# Mutational analysis of a minibinder against a DNA polymerase beta domain

The starting design is a 65-residue minibinder that sets three strands against a DNA polymerase beta domain protein region from Actinomycetes.

Target sequence: MDLAAPLQSLIPTLDGAALTVLAGTESALGQSQIHRLAPRGTRSGLALALDRLVEHGIVVAEPTNYGYLYRLNRDHVLAPAVLAVAAAREEFLHRLADACRGLTPAVHSAALFGSVARRESGVASDVDLLLVVPDVLDTGDEAWQEQVRGLEERVLAWSGNRLELITVTRDHLADLVESGEPIVRSWQDDALTLTGTDPRDLLVGSSRRRRAKQADDSSKEAR

Starting design: MIELTPETKKILEENKELFKDMKVGQSGSFIVEHDDIEYNLMVYMSRDVDGEDIVRLLRIKPRRR

Predicted complex (target, then binder):
């Protein structure tokens, strides 16, 4: 699905694009406002879409001295369904946050980043999730890996989209912050916190972190 | 993702056996040697669009004892 514009997943025409805009507000909007806010479409294509939606009564055209303002007809029998589809991103975020809160041991932070967090996703976009976990957690442990598989399956079942998971310990995160890597900048710019501490507050930090030691035995094998 | 240098791509390929037991979503820190320089390498295991495991880079820097 397209988590940034979920109506496009059910109504892939410009009618769905117009409804995406009008479901996001209780205000009546002009055609130029709708065109600026729409996820796609030409001005003339969206005008035709609005005419069709007014014909079916799901959109109301309110006359003014300078043209028409358009709004979703919230009295329409279809309006609850339109609003439910338009809110699918928030329902997905709620389910994912609940699943992250249920992880054992508890994580320090769970946050989305990347295109889903930025509302710039498309139908092919992965769900990018950062988990900051306790340093004592062995992320290779089977009990933990079973929870990761469960989370992958749930995200796929809820959205049709794949989970892209990055799990870091606090020590790994401190090392990454010191290096100034581009992935850290992506987290700073984009993070949408689902549960726990905002990762930006973990990144500002502090300073005297030991180096990460996950897979220490593996590092001895490098040569 | 960020474009990898040819040297970094070579370092990842030469050390791919270090990553074989990593699980999807897991991060790992490794010390690798390339051209008599030790590097501190951090990666995570991901899955590509075809469902195959792929390692992605988090960091590489020369190791200071």
């Amino acid at each position: 699905m397209d988590l940034a514009a979920p109506l496009q997943s059910l109504i892939p025409t410009l009618d769905g694009a117009a409804l995406t805009v009008l479901a996001g507000t209780e205000s009546a909007l002009g055609q130029s406002q709708i065109h600026r806010l729409a996820p796609r479409g030409t001005r003339s294509g969206l005008a035709l879409a609005l005419d069709r939606l007014v014909e079916h009564g799901i959109v109301v055209a309110e006359p003014t001295n300078y043209g028409y303002l358009y709004r979703l007809n919230r009295d329409h029998v279809l309006a609850p369904a339109v609003l439910a589809v338009a809110a699918a991103r928030e329902e997905f975020l709620h389910r994912l946050a609940d699943a992250c809160r249920g992880l054992t041991p508890a994580v320090h932070s769970a946050a989305l980043f990347g295109s889903v967090a930025r509302r710039e996703s498309g139908v092919a976009s992965d769900v990018d999730l950062l988990l900051v976990v306790p340093d004592v957690l062995d992320t290779g442990d089977e009990a933990w890996q079973e929870q990761v598989r469960g989370l992958e399956e749930r995200v796929l079942a809820w959205s049709g989209n794949r989970l892209e998971l990055i799990t870091v310990t606090r020590d790994h995160l401190a090392d990454l912050v010191e290096s100034g890597e581009p992935i850290v900048r992506s987290w700073q710019d984009d993070a949408l916190t689902l549960t726990g501490t905002d990762p930006r507050d973990l990144l500002v930090g502090s300073s005297r972190r030991r180096r990460a030691k996950q897979a220490d035995d593996s590092s001895k094998e490098a040569r | 993702m960020i474009e990898l240098t040819p040297e970094t791509k070579k370092i990842l390929e030469e050390n791919k056996e270090l990553f074989k037991d990593m699980k999807v979503g897991q991060s790992g820190s490794f010390i690798v040697e390339h051209d008599d320089i030790e590097y501190n390498l951090m990666v995570y295991m991901s899955r590509d669009v075809d469902g195959e495991d792929i390692v992605r880079l988090l960091r590489i820097k020369p190791r200071r004892r």

The binder's first strand pairs with a target strand through backbone hydrogen bonds between G25 and target T167. Binder residues Y44, S46 and R56 converge on target E164, while M42 and L58 rest against L176 in a target helix. Throughout, residues numbered above 65 belong to the target. All structures, and all gains, losses and neutral effects, are computational estimates rather than measurements.

## 1. I31T

I31, in the first strand, makes no lasting contact with the target. I31T yields a binder predicted to grip less firmly than the starting design, which remains the working design. The variant cannot be placed reliably, and interface contacts do not explain the loss. Isoleucine may support the binder's own fold.

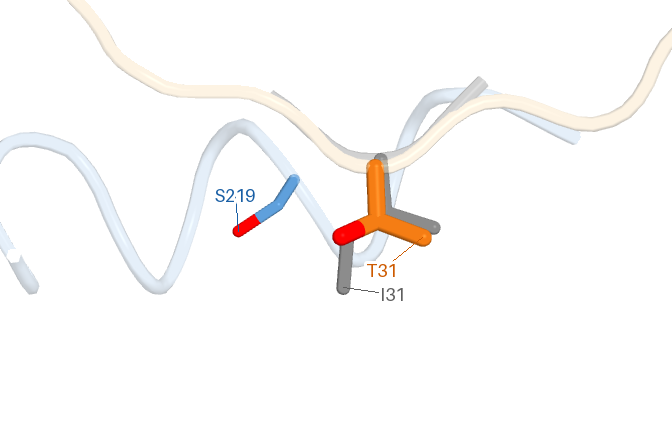
I31T overlaid on the earlier pose with target S219, showing the old side chain in gray, the new one in orange and the target in blue. The close-ups each come from a single predicted structure, whose polar contacts are dashed; the text goes by what most predictions agree on, which may be fewer bonds.

## 2. L18V and R47Y

L18, in the first helix, has no persistent target partner; R47, in the second strand, forms a salt bridge with target E152. In the calculation, the pair hurts binding and is dropped. No dependable binding mode emerges. Tyrosine cannot replace the charge pairing, although a smaller residue in the helix could also contribute.

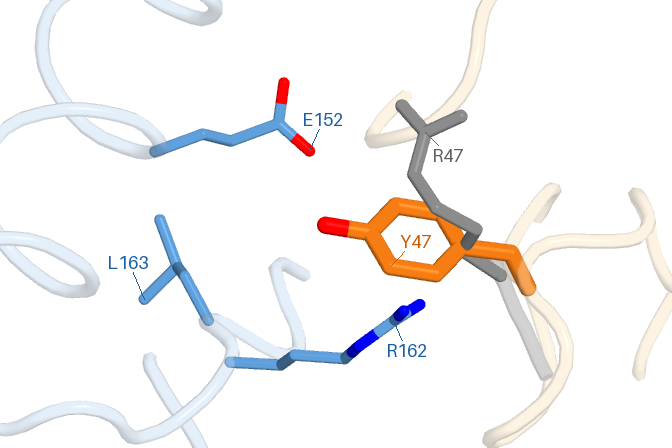
R47Y overlaid on the earlier pose, with target E152, R162 and L163.

## 3. R56K and R59Y

In the third strand, R56 forms a salt bridge with target E164, while R59 hydrogen-bonds to the D175 backbone and touches S179 and E181. These mutations are predicted to render the binder stickier, and both enter the working design.

K56 preserves the salt bridge. Y59 loses the hydrogen bond but lies across target D175, L176, S179 and E181. Elsewhere, Q26 and V49 gain hydrogen bonds to target T139 and R162, respectively, and L58 leaves I183. The ring's broad coverage may explain the gain, though neither mutation is tested alone.

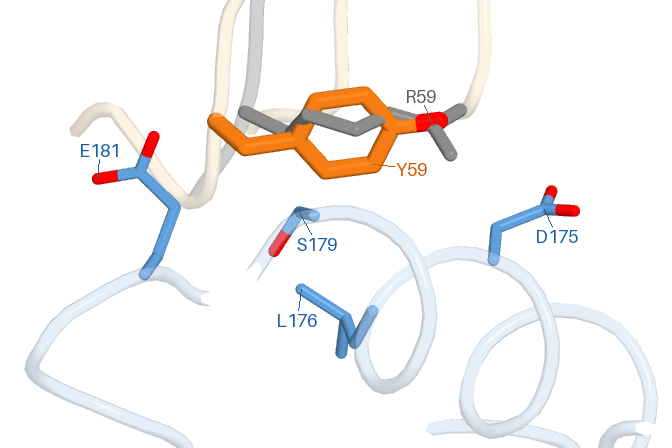
R59Y with target D175, L176, S179 and E181.

## 4. S46W and V49A

S46, in the second strand, hydrogen-bonds to target E164, and the backbone of loop residue V49 bonds to R162. The mutations yield a binder expected to grip far less firmly, and are discarded. Its placement is uncertain. Tryptophan plausibly crowds the polar cluster around E164, but V49A may share responsibility.

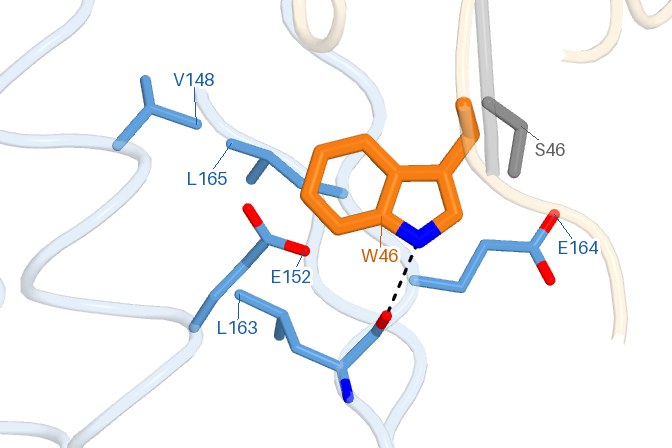
S46W with target V148, E152, L163, E164 and L165.

## 5. G25F and L58E

G25 pairs with target T167, and L58, in the third strand, rests against I166 and L176. Computed binding suffers greatly, so the working design stands. No convincing complex forms. Phenylalanine could obstruct strand pairing, and glutamate would bring a charge onto a hydrophobic patch; either might suffice.

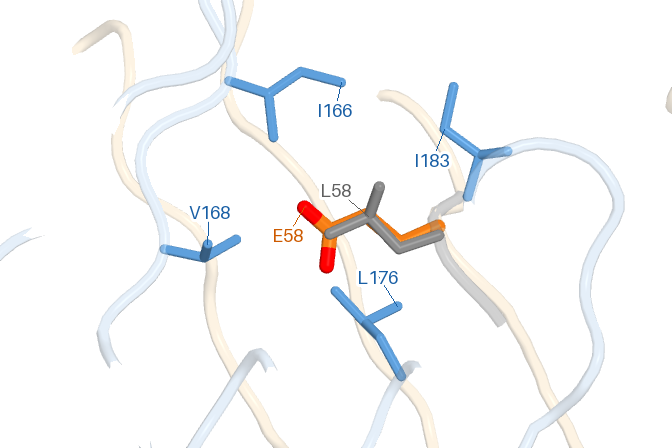
L58E overlaid on the earlier pose, with target I166, V168, L176 and I183.

## 6. Q26Y

Q26, in the first strand, touches target T139 and hydrogen-bonds to it. Q26Y renders the modelled binder much less sticky and is not kept. Its new contacts cannot be assigned with confidence. A rigid ring probably fits this target loop less readily than flexible glutamine.

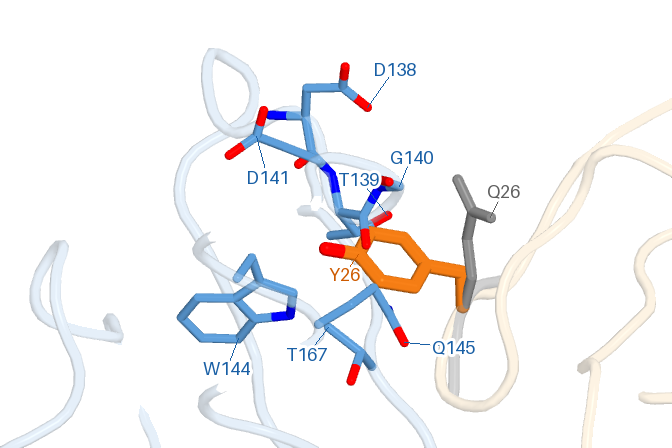
Q26Y overlaid on the earlier pose, with target residues including T139, Q145 and T167.

## 7. M42Q

M42, in the second strand, lies against target H172, D175 and L176. M42Q yields a far weaker predicted grip, with no well-defined docking, and methionine stays. Because glutamine is similar in size but polar, the loss suggests that this helix face needs a hydrophobic partner.

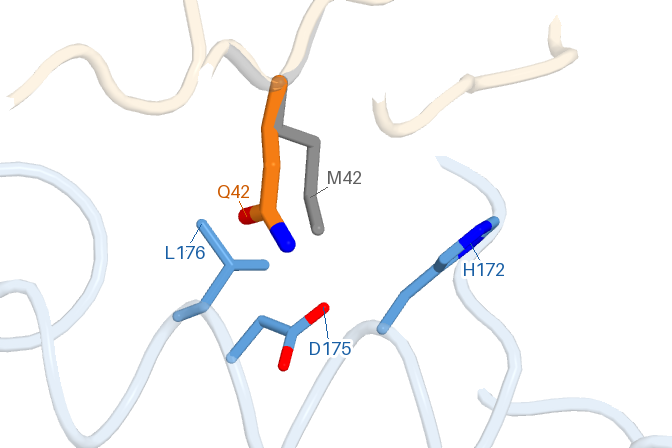
M42Q overlaid on the earlier pose, with target H172, D175 and L176.

## 8. K23S and Y59N

Loop residue K23 leans on target Q145, while Y59 spans D175, L176, S179 and E181. The pair hurts predicted binding and is set aside. S23 still meets Q145, but N59 reaches only E181. Y44 also loses its packing against target E164, and the backbone bond to R162 passes from V49 to R47. Reduced coverage at position 59 is a likely, though unisolated, cause.

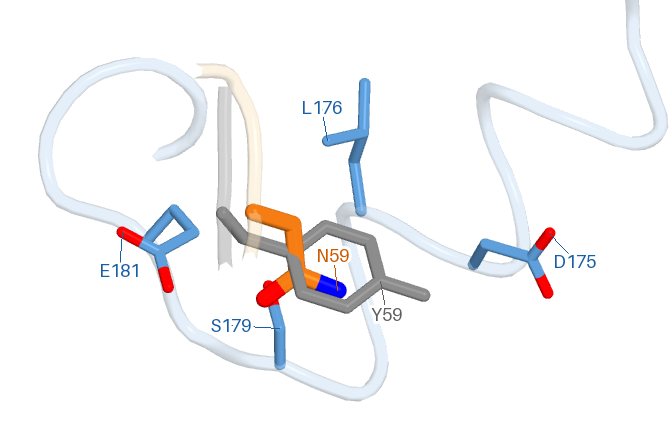
Y59N with target D175, L176, S179 and E181.

## 9. V24L and S29E

Loop residue V24 only grazes target Q145, V148 and E152, and S29, in the first strand, scarcely reaches H172 and D175. Together the mutations make the binder stickier in the prediction, and both are carried forward.

L24 settles against V148 and forms a backbone hydrogen bond to Q145. E29 contacts H172 and D175, despite sharing the latter's negative charge. R47 replaces V49 in bonding to target R162. The longer side chains probably fill gaps, although their separate contributions are unknown.

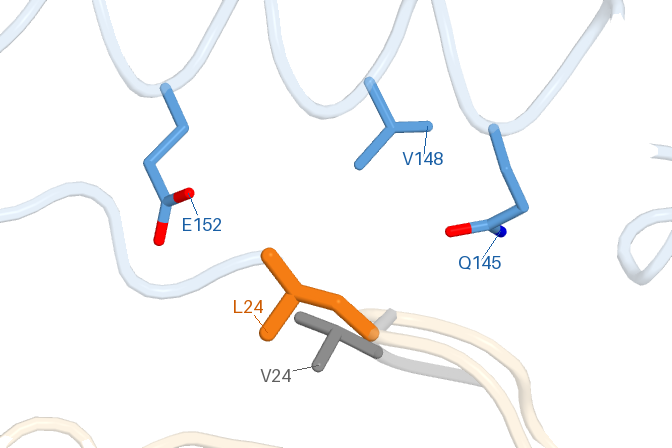
V24L with target Q145, V148 and E152.

## 10. Q26Y and S27N

In the first strand, Q26 hydrogen-bonds to target T139, and S27 to the T167 backbone. The resulting binder is predicted to hold far less firmly than the working design, and neither mutation is kept. Its position on the target is unresolved. Q26Y is already damaging alone, so little can be inferred about asparagine.

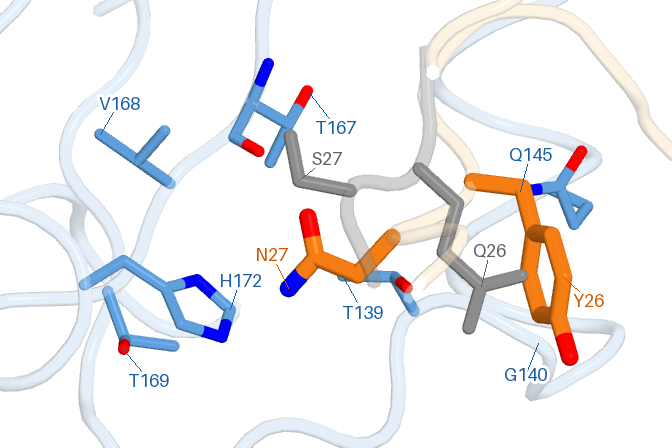
Q26Y and S27N with target residues including T139, Q145, T167 and H172.

## 11. K23G

K23 contacts target Q145 from the loop preceding the first strand. K23G helps computed binding and joins the working design. Glycine hardly meets Q145, and Q26 loses its hydrogen bond to target T139. However, L58 gains contact with target L176, and K61 rests against S179 and bonds to its backbone. A more flexible loop may let the sheet seat better.

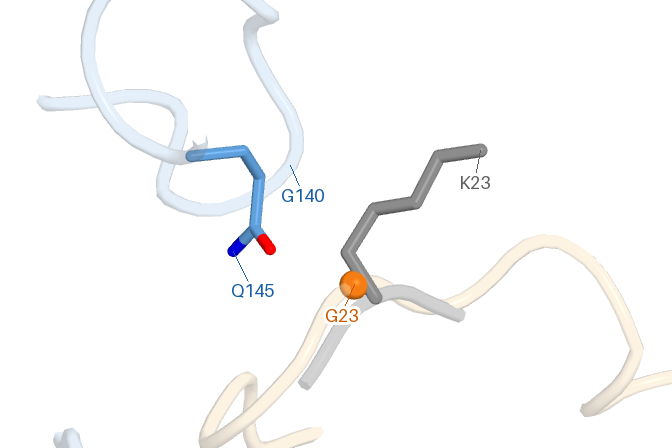
K23G with target G140 and Q145.

## 12. G23K and R47Y

G23 only brushes target Q145; R47 lies against E152, forms a salt bridge with it and bonds through its backbone to R162. The mutations are expected to leave the binder far less sticky, and are rejected.

K23 regains Q145 and Q26 its bond to T139, but Y47 keeps only the R162 bond. L24, G25 and K61 each lose hydrogen bonding, and K56 approaches the like-charged target R162. Reversing a favorable mutation and removing the salt bridge probably both contribute.

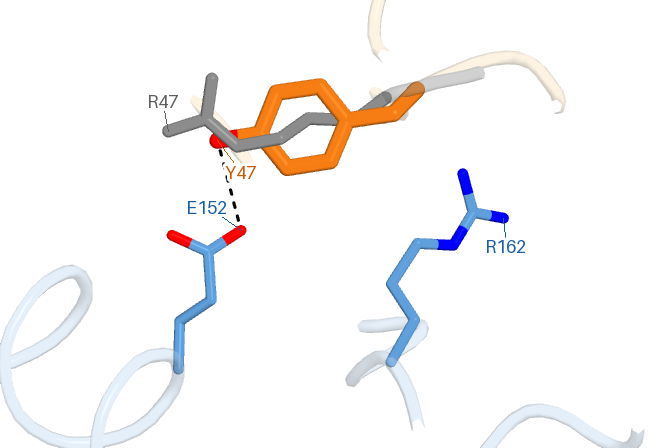
R47Y with target E152 and R162.

## 13. E29Y and S46K

E29 sits against target H172 and D175, and S46 hydrogen-bonds to E164. The pair yields a much weaker modelled grip and is not adopted. No trustworthy arrangement is found. Although lysine complements the charge of E164, it may, like tryptophan, be too large here. An effect of E29Y cannot be excluded.

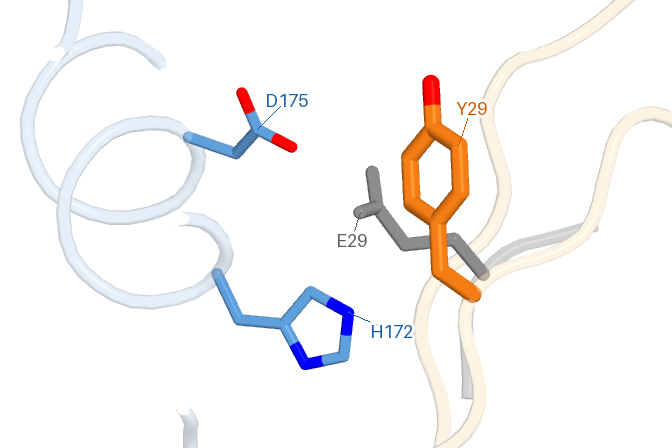
E29Y with target H172 and D175.

## 14. Y44L and Y59E

Y44, in the second strand, hydrogen-bonds to target E164 and covers it and I166; Y59 spans D175, L176, S179 and E181. Predicted binding falls sharply, and both tyrosines stay. The variant has no reliable orientation. Leucine cannot supply the hydroxyl bond, and glutamate may be repelled by D175 and E181.

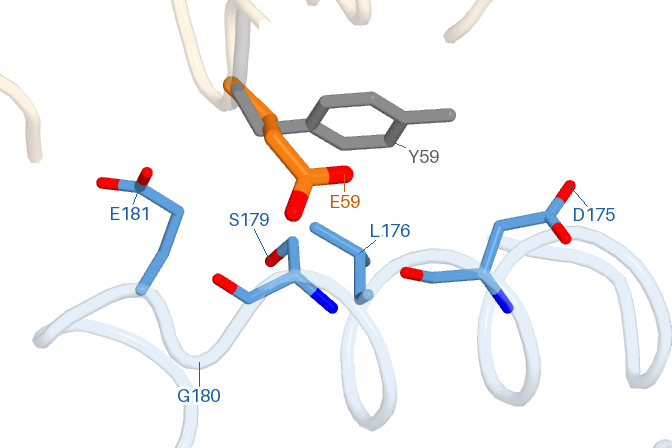
Y59E overlaid on the earlier pose, with target D175, L176, S179, G180 and E181.

## 15. S27A

S27 bonds to the target T167 backbone through both its own backbone and its hydroxyl. S27A is predicted to leave the binder about as sticky as before, and the working design retains serine. A27 preserves the backbone pairing. G25 loses some bonding to T167 and K61 leaves S179, while I2 gains contact with target P182. The hydroxyl appears dispensable.

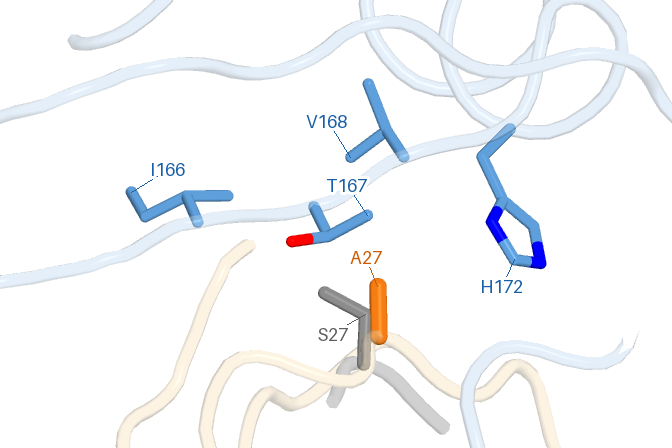
S27A with target I166, T167, V168 and H172.

## Final design and target preferences

The best design is variant 11, which carries K23G, V24L, S29E, R56K and R59Y. It is predicted to bind far better than the starting design, with a confidently modelled interface.

Final sequence: MIELTPETKKILEENKELFKDMGLGQSGEFIVEHDDIEYNLMVYMSRDVDGEDIVKLLYIKPRRR

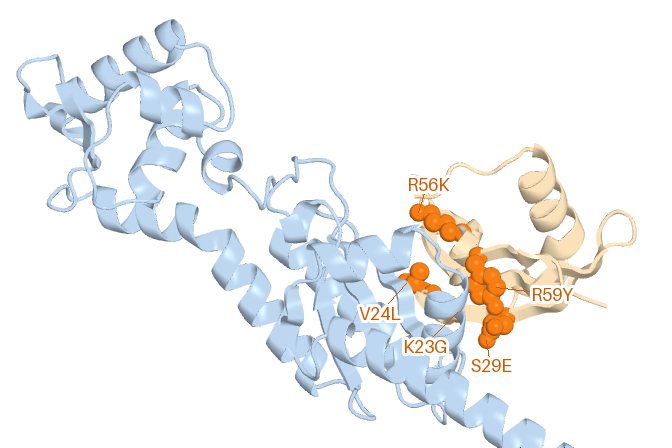
The final complex, with the target in pale blue, the binder in pale orange and side chains that differ from the start as orange spheres.

The predictions favor a binder strand that pairs with target T167, using glycine at 25, glutamine at 26 and a small residue at 27. Target E164 is best served by hydrogen bonds from Y44 and S46 and a positive charge at 56, and target E152 by arginine at 47. Hydrophobic M42 and L58 cover target L176, with tyrosine at 59 alongside. At the margins, the favored design combines glycine at 23 with the longer side chains of L24 and E29.

The clearest things to avoid are tyrosine at 26, polar glutamine at 42 and, less severely, threonine at 31. Paired mutations also argue, less conclusively, against bulk at 25 or 46, negative charge at 58 or 59, and removal of R47 or either interface tyrosine.